Designing a minibinder against an NlpC/P60 domain-containing protein

The target is an NlpC/P60 domain-containing protein, or possibly one domain of it: MSWNKNKASSYARWHAGSSSSDNCAMFVRHAIEAGGLNIGRTGEAKDYGSLLESAGFRSISSGETPQEGDVVVIQPYPGGRPEGHMAIFDGTNWFSDFQQRDMWGGPGYRSHKPPYIIYRKD

The starting design is a helical minibinder of 66 residues: QEFTGSELDRFFRRLERVFEESESPEVGLAEYLRTLALFSSPEQRLAFAAVYISLLEEKEARARAQ

Structure prediction before any mutation:
Amino acid sequence: MSWNKNKASSYARWHAGSSSSDNCAMFVRHAIEAGGLNIGRTGEAKDYGSLLESAGFRSISSGETPQEGDVVVIQPYPGGRPEGHMAIFDGTNWFSDFQQRDMWGGPGYRSHKPPYIIYRKD
Amino acid sequence: QEFTGSELDRFFRRLERVFEESESPEVGLAEYLRTLALFSSPEQRLAFAAVYISLLEEKEARARAQ
């Protein structure tokens, strides 16, 4: 009852812009808050895993099919932005501060495929 | 000299659009070489090369599937 995946993913879908605005962690955090959880904040997307775990999210196995409310945290790759990336899944699409083509969000992450963890709270 | 992450993202997405909008991979190669000349950081040049290779492979795979 305290976690509402649909409210979180709907918030992300509704507030996503037409293109990236460099605020992916803040947007995903706000979506999680709309779903009923305060996870705290840190400066960079790549560091959110521990905050998600503290809020009751658990990592899922690589290769598991994403489900509504899942949150991905993607590490930076050499030569790219140091913050890493975050997105939330609505059952069909991944969202950060924009609707993404896939989990990776852009050609940089898509080509480099750096380490990532998907987090889920049931 | 060194570009910000946002500037890199814009270059990467521009190259992606060129590959998507052109049938000929030579257009993507030309855009890649032109843009690569702007980078002085070896790390950023390598990141851009990885993007180029990935886009070329995707385009070639799509062509074979047709």

The site on the target combines a helical stretch from P107 to H112 with loops carrying D22, Y77 to R81, and R101. The binder meets it with its first and third helices. Each trial makes one or more replacements in the template, the best design so far, and is compared with it. All structures and changes in binding described here are computed predictions, with no laboratory measurement behind them.

Trial 1 makes D9E and R13E in the first helix and A50K in the third. The binder's D9 forms a salt bridge with the target's R81, R13 rests on P107 and hydrogen bonds to the G105 backbone, and A50 lies against H112. The modelled interaction gets stronger, and all three replacements enter the template. E9 only grazes Y109, E13 stays on P107, K50 stays on H112, and the binder's S54 gains a hydrogen bond to S111. Swapping a positive charge for a negative one may suit this arginine-rich site, but no single replacement can be credited.

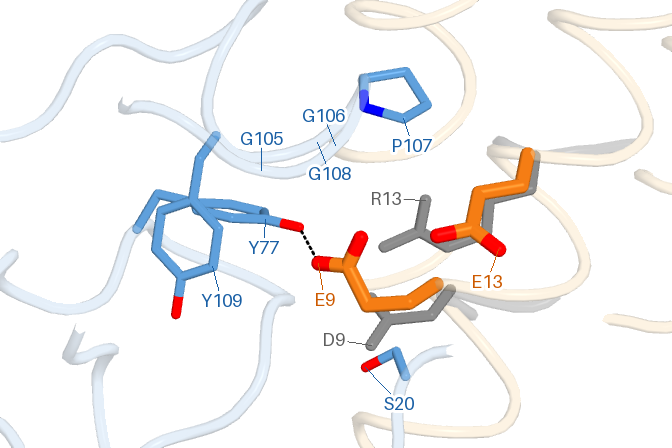
R13E and D9E near the target's Y77, P107 and Y109, with old side chains gray, new ones orange and target residues blue. These views use one predicted model apiece and draw its polar contacts as dashes; the text counts only contacts that most of the models share.

Trial 2 makes F12L, replacing a first-helix ring that sits on the target's P107 and G108. Predicted affinity increases, and L12 is carried forward. The leucine only brushes those residues and Y77, while the binder's A47 and S54 lose some packing. Elsewhere, S6 settles on the target's R81, L8 on G79, and E9 hydrogen bonds to the R81 backbone. The smaller side chain probably lets the helix seat itself against this loop.

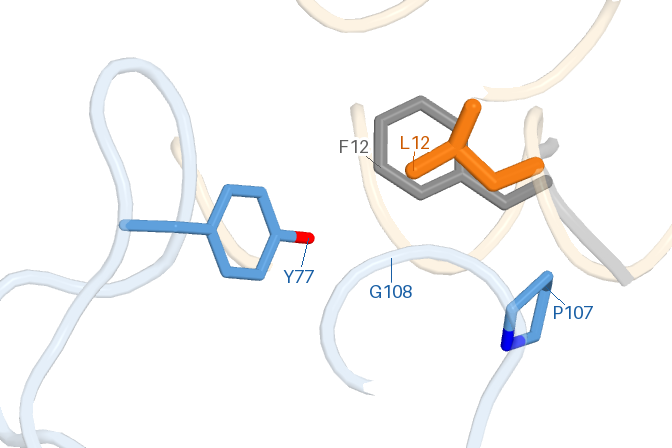
F12L beside the target's Y77, P107 and G108.

Trial 3 makes E13D, shortening the acid that rests on the target's P107. Predicted affinity is essentially unchanged, so the template keeps E13. The aspartate hardly reaches G106 and P107, which suggests that close packing here matters little.

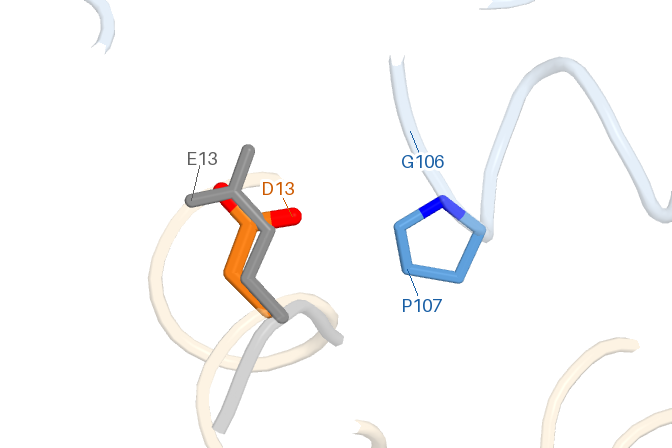
E13D next to the target's G106 and P107.

Trial 4 combines S6A and S54D. The binder's S6 hydrogen bonds to the target's D22 and lies against R81, while S54, in the third helix, hydrogen bonds to S111. The variant is predicted to bind better and becomes the template. A6 keeps only the R81 contact, and D54 keeps the bond to S111. The binder's Q44 gains a hydrogen bond to the G79 backbone and K50 now touches S111, although R10 comes near the like-charged R81. Alanine may steady the helix, and aspartate may be the better hydrogen bond acceptor, but their effects cannot be separated.

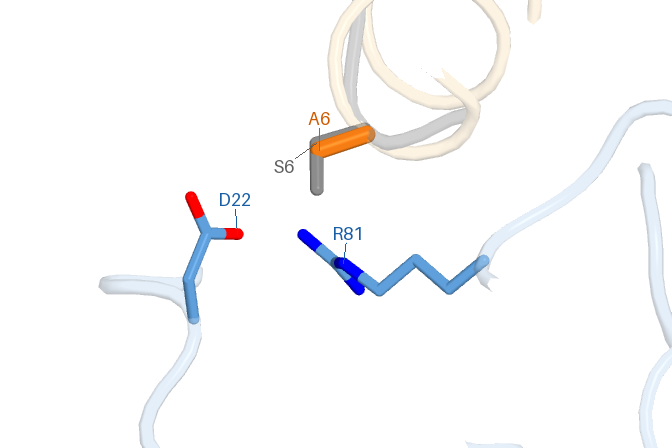
S6A with the target's D22 and R81.

Trial 5 makes G5D near the start of the first helix, where the glycine skims the target's G79, G80 and R81. The modelled interaction gets much weaker, and G5 stays. The aspartate presses on G80, R81 and P82 and approaches the negatively charged E83. The binder loses its A6 and L8 packing and the bond from E9 to the R81 backbone. Added bulk and charge repulsion probably disturb the fit against the loop.

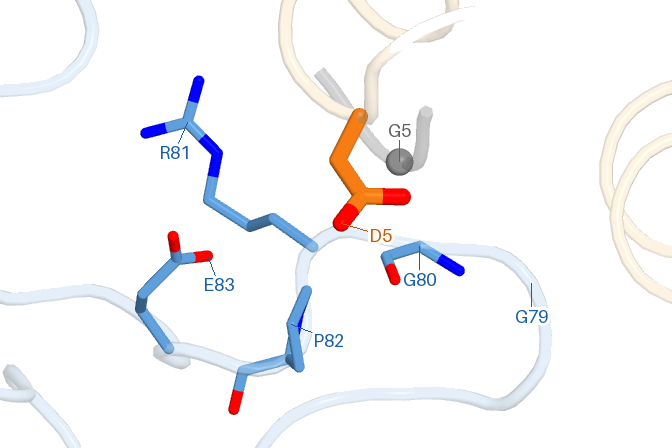
G5D against the target's loop from G79 to E83.

Trial 6 makes L8I, E16K and E20F, all in the first helix. L8 rests on the target's G79, E16 lies on P107 and forms salt bridges with R101 and R110, and E20 also pairs with R101. Predicted affinity decreases sharply, and the template stands. No reliable bound arrangement emerges, so new contacts cannot be read. Removing both acids and facing the arginines with a lysine is a plausible cause, though L8I may contribute.

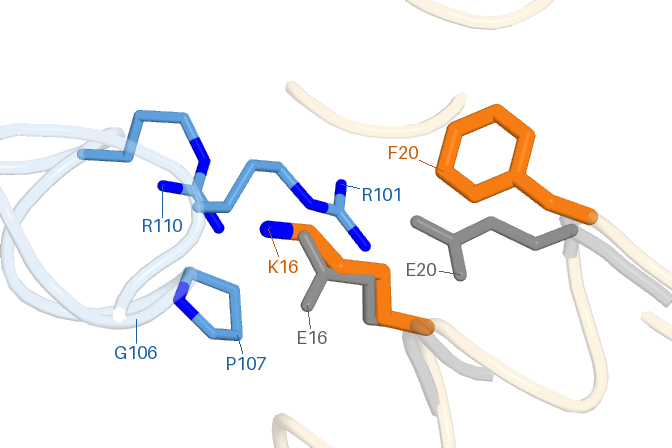
E16K and E20F near the target's R101 and R110, with the variant laid onto the template's pose.

Trial 7 makes E9L, E16D and E20R. In the template, E9 lies against the target's Y77 and R81, hydrogen bonds to Y77 and the R81 backbone, and pairs with the charge of R81. E16 pairs with R101 and R110, and E20 with R101. This variant is predicted to bind far worse and is dropped. Its position on the target is uncertain. Leucine cannot make polar contacts, aspartate has less reach, and arginine should repel R101, so any of them could contribute.

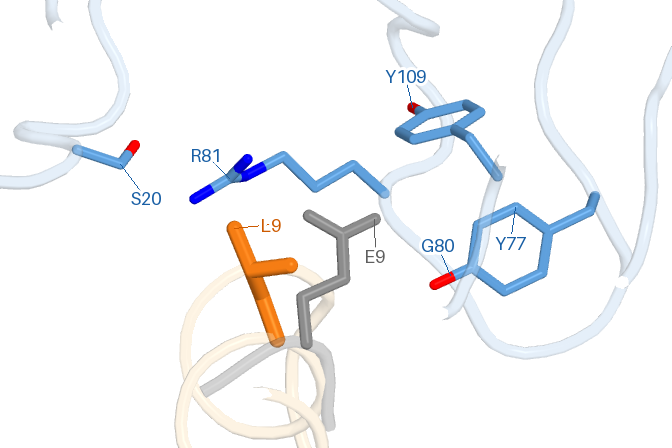
E9L near the target's Y77, R81 and Y109, with the variant overlaid on the template's pose.

Trial 8 makes E16Q alone, removing the charge that meets the target's R101 and R110. The modelled interaction gets weaker, and E16 is retained. Glutamine still rests on P107 and reaches both arginines, but through hydrogen bonds instead of salt bridges. The binder's E9 also loses its bond to Y77. Since glutamine and glutamate are so alike in shape, the charge itself appears to matter.

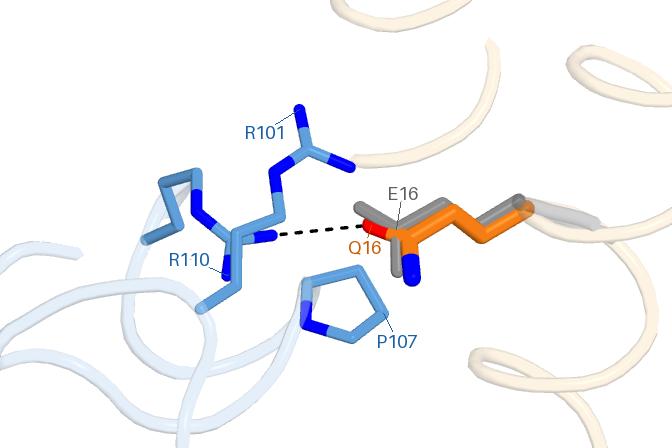
E16Q with the target's R101, P107 and R110.

Trial 9 makes E9D and K50A, restoring two starting residues. E9 engages the target's Y77 and R81, and K50 lies along S111 and H112. There is a large decrease in predicted affinity, so neither is kept. D9 retains the Y77 hydrogen bond and the R81 salt bridge, but loses the Y77 packing and the bond to the R81 backbone. A50 scarcely touches S111, and the binder's A6 and E43 lose contact with R81 and G79, respectively. The longer side chains probably fill the interface better, though their shares are unknown.

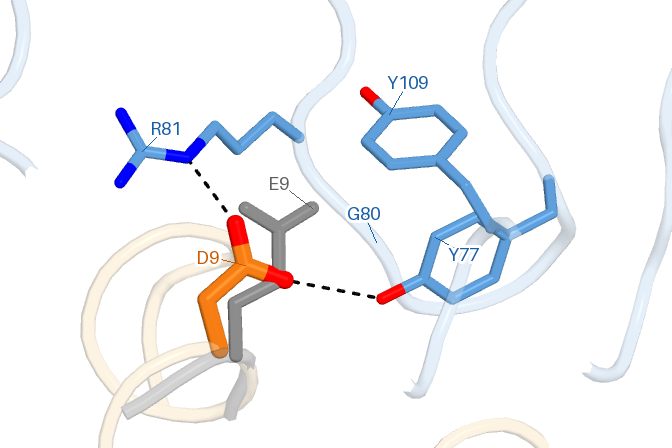
E9D among the target's Y77, G80, R81 and Y109.

Trial 10 makes E43A and A49L in the third helix. E43 lies across the target's P78 and G79, whereas A49 has no steady contact with the target. The design is predicted to bind worse and is set aside. A43 reaches only P78, and L49 still makes no lasting contact. The binder's E9 trades its Y77 hydrogen bond for contact with G80, and K50 leaves S111. Reduced coverage of the loop is a likely reason, but an indirect effect of L49 is possible.

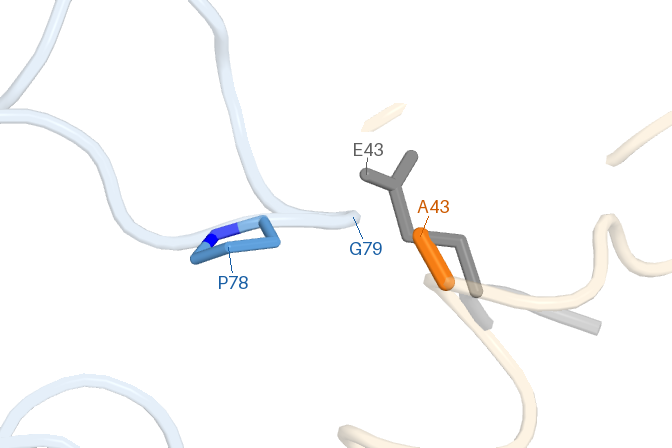
E43A beside the target's P78 and G79.

Trial 11 makes E43K and A47G. E43 covers the target's P78 and G79, and A47, a helical turn further on, lightly touches P78 and H112. Predicted affinity decreases greatly, leaving the template as it is. K43 contacts only P78, the G47 backbone hydrogen bonds to H112, and the binder's Q44 loses its bond to G79. The hold on the loop seems to loosen again, and glycine may also destabilize the helix.

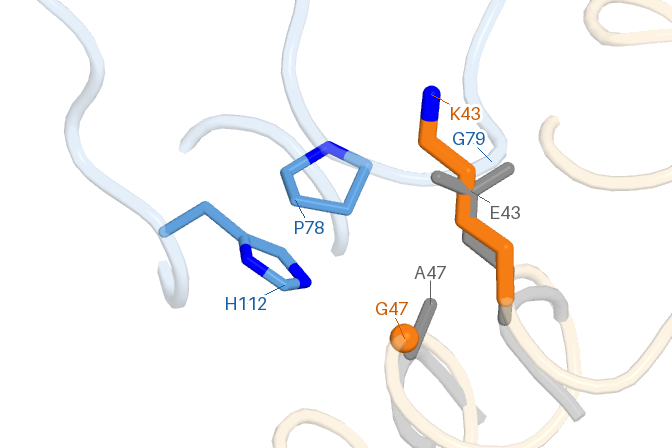
E43K and A47G with the target's P78, G79 and H112.

Trial 12 pairs L8F with A49L. L8 sits on the target's G79, and A49 has no regular partner. The modelled interaction gets weaker, and both are discarded. F8 still rests on G79, and L49 remains out of steady contact. The binder's E9 switches its hydrogen bond from Y77 to Y109 and touches G80, while E43 loses G79. The larger ring may shift how the helices meet the loop, though this pair does not isolate it.

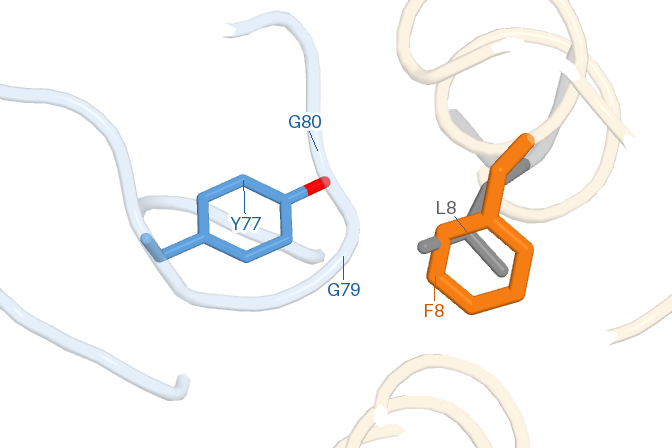
L8F near the target's Y77, G79 and G80.

Trial 13 makes E20D and A47S. E20 pairs with the target's R101, and A47 grazes P78 and H112. Predicted affinity stays about level, and the template is unchanged. D20 preserves the salt bridge, S47 hydrogen bonds to H112 and the P78 backbone, and the binder's L12 settles on Y77. E9 loses its bond to Y77, so that bond seems dispensable, at least when other contacts form.

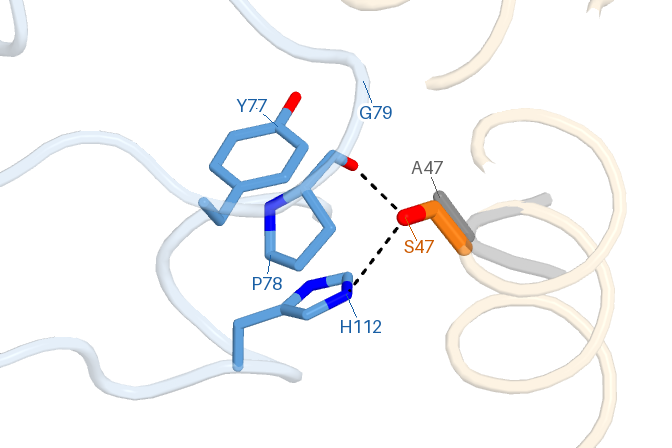
A47S among the target's Y77, P78, G79 and H112.

Trial 14 makes E9D, E16R and V51P. E9 engages the target's Y77 and R81, E16 pairs with R101 and R110, and V51, in the third helix, rests on P107. The variant is predicted to bind much worse and is not kept. It has no dependable placement on the target. Arginine facing arginines, a helix-breaking proline and a shortened acid are all plausible causes.

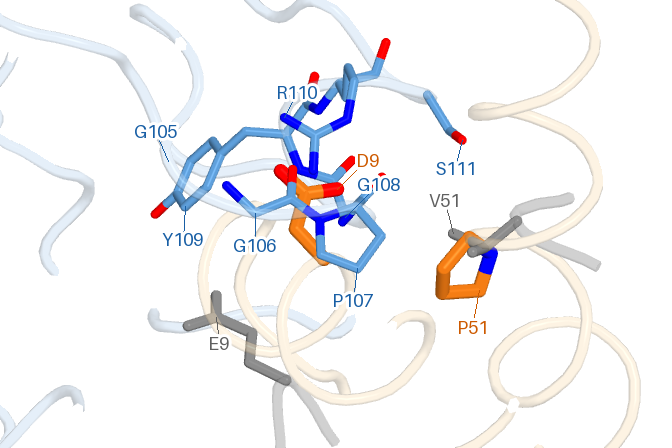
E9D and V51P near the target's stretch from G105 to S111, with the variant laid onto the template's pose.

Trial 15 makes A47S alone, where the alanine just reaches the target's P78 and H112. The modelled interaction is about as strong as before, so A47 remains. Serine again bonds to H112 and the P78 backbone, and L12 meets Y77, while the binder's E9 loses its hydrogen bonds to Y77 and the R81 backbone. Gains and losses may cancel. Read with trial 13, this also suggests that E20D is roughly neutral.

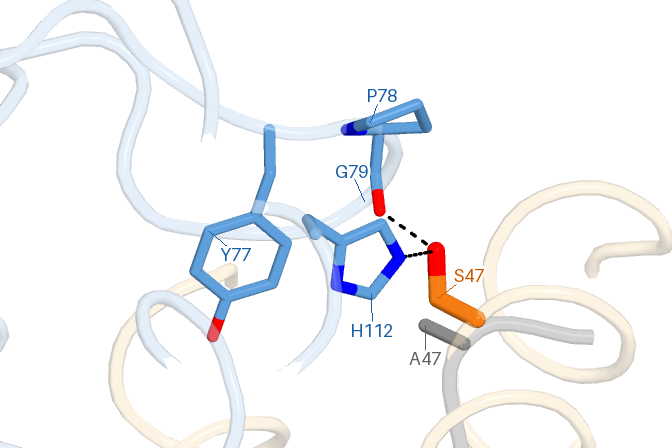
A47S between the target's P78 and H112.

Trial 16 makes L8F alone, enlarging the side chain that rests on the target's G79. Predicted affinity decreases, and L8 stays. The ring only skims Y77 and G79. As in trial 12, the binder's E9 turns from Y77 toward Y109 and G80, and E43 loses G79. L8F is thus unfavorable without A49L, probably because the ring fits this loop less well than leucine.

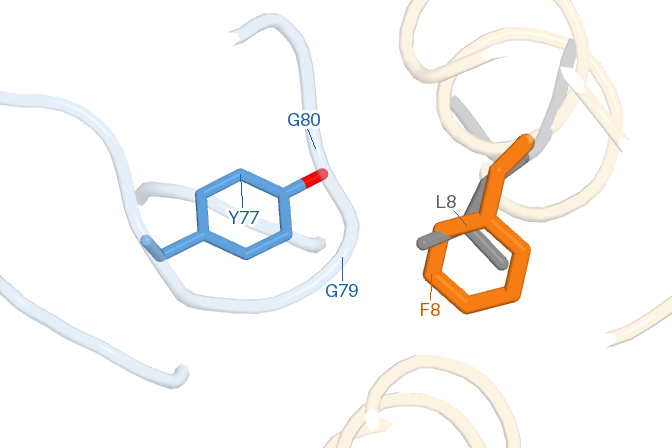
L8F with the target's Y77, G79 and G80.

Trial 17 makes E9V, replacing the glutamate that lies against and bonds to the target's Y77 and R81. The modelled interaction becomes far weaker, and E9 is retained. The variant has no convincing bound pose. Valine is short, uncharged and less suited to a helix, and its effect fits the poor predictions for the combinations containing L9 or D9. This position appears to need both reach and negative charge.

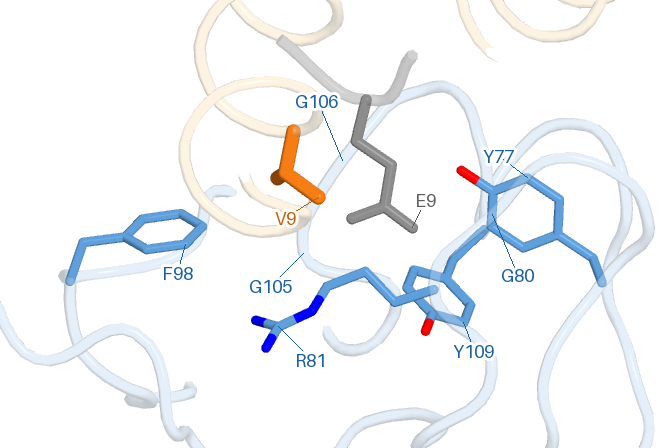
E9V near the target's Y77, G80, R81 and Y109.

Trial 18 makes E13K and Q44K. E13 rests on the target's P107, while Q44, in the third helix, lies on G79 and hydrogen bonds to its backbone. Predicted affinity decreases steeply, and neither replacement is adopted. The complex is too uncertain to show contacts. Extra positive charge near an arginine-rich site may be responsible, as may disruption of the G79 contact.

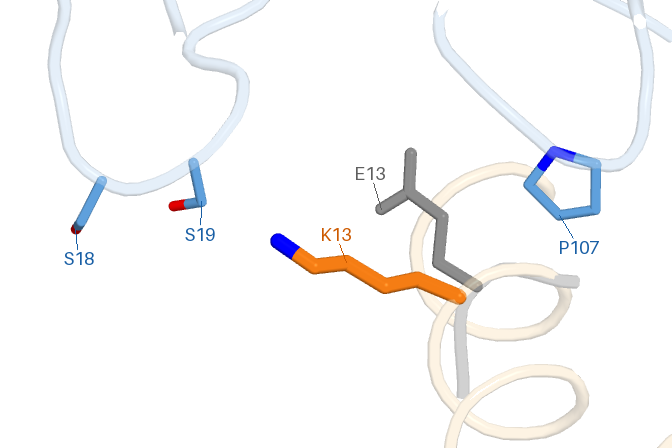
E13K near the target's S18, S19 and P107, with the variant overlaid on the template's pose.

The best design overall is the template from trial 4, carrying S6A, D9E, F12L, R13E, A50K and S54D. It is predicted to bind far better than the starting design, and its interface is modelled with confidence. Its sequence is: QEFTGAELERFLERLERVFEESESPEVGLAEYLRTLALFSSPEQRLAFAKVYIDLLEEKEARARAQ

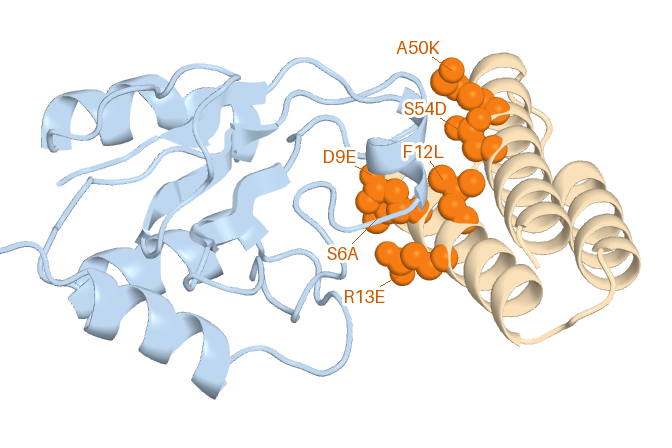
The whole final complex, with the target pale blue, the binder pale orange and side chains that differ from the start as orange spheres.

For this target, the predictions favor a first helix that offers acids to the arginines. The clearest cases are the binder's E9, reaching the target's R81 and Y77, and E16, pairing with R101 and R110. Either glutamate or aspartate serves at position 20, opposite R101, and at position 13, beside P107. The same helix appears to need room to approach the Y77 to R81 loop, with glycine favored over aspartate at position 5 and leucine over phenylalanine at 8 and 12.

On the third helix, the favored design covers the target's P78 and G79 with E43 and Q44, rests V51 on P107, and meets S111 and H112 with K50 and D54. These positions, like A6, were changed only in combinations, so their individual roles are less certain. Position 47 accepts alanine or serine. The predictions argue against removing the charge at 9 or 16 and against adding bulk beside the glycine-containing loop. More tentatively, they disfavor positive residues at 13, 16, 20, 43 and 44, and glycine or proline within the third helix.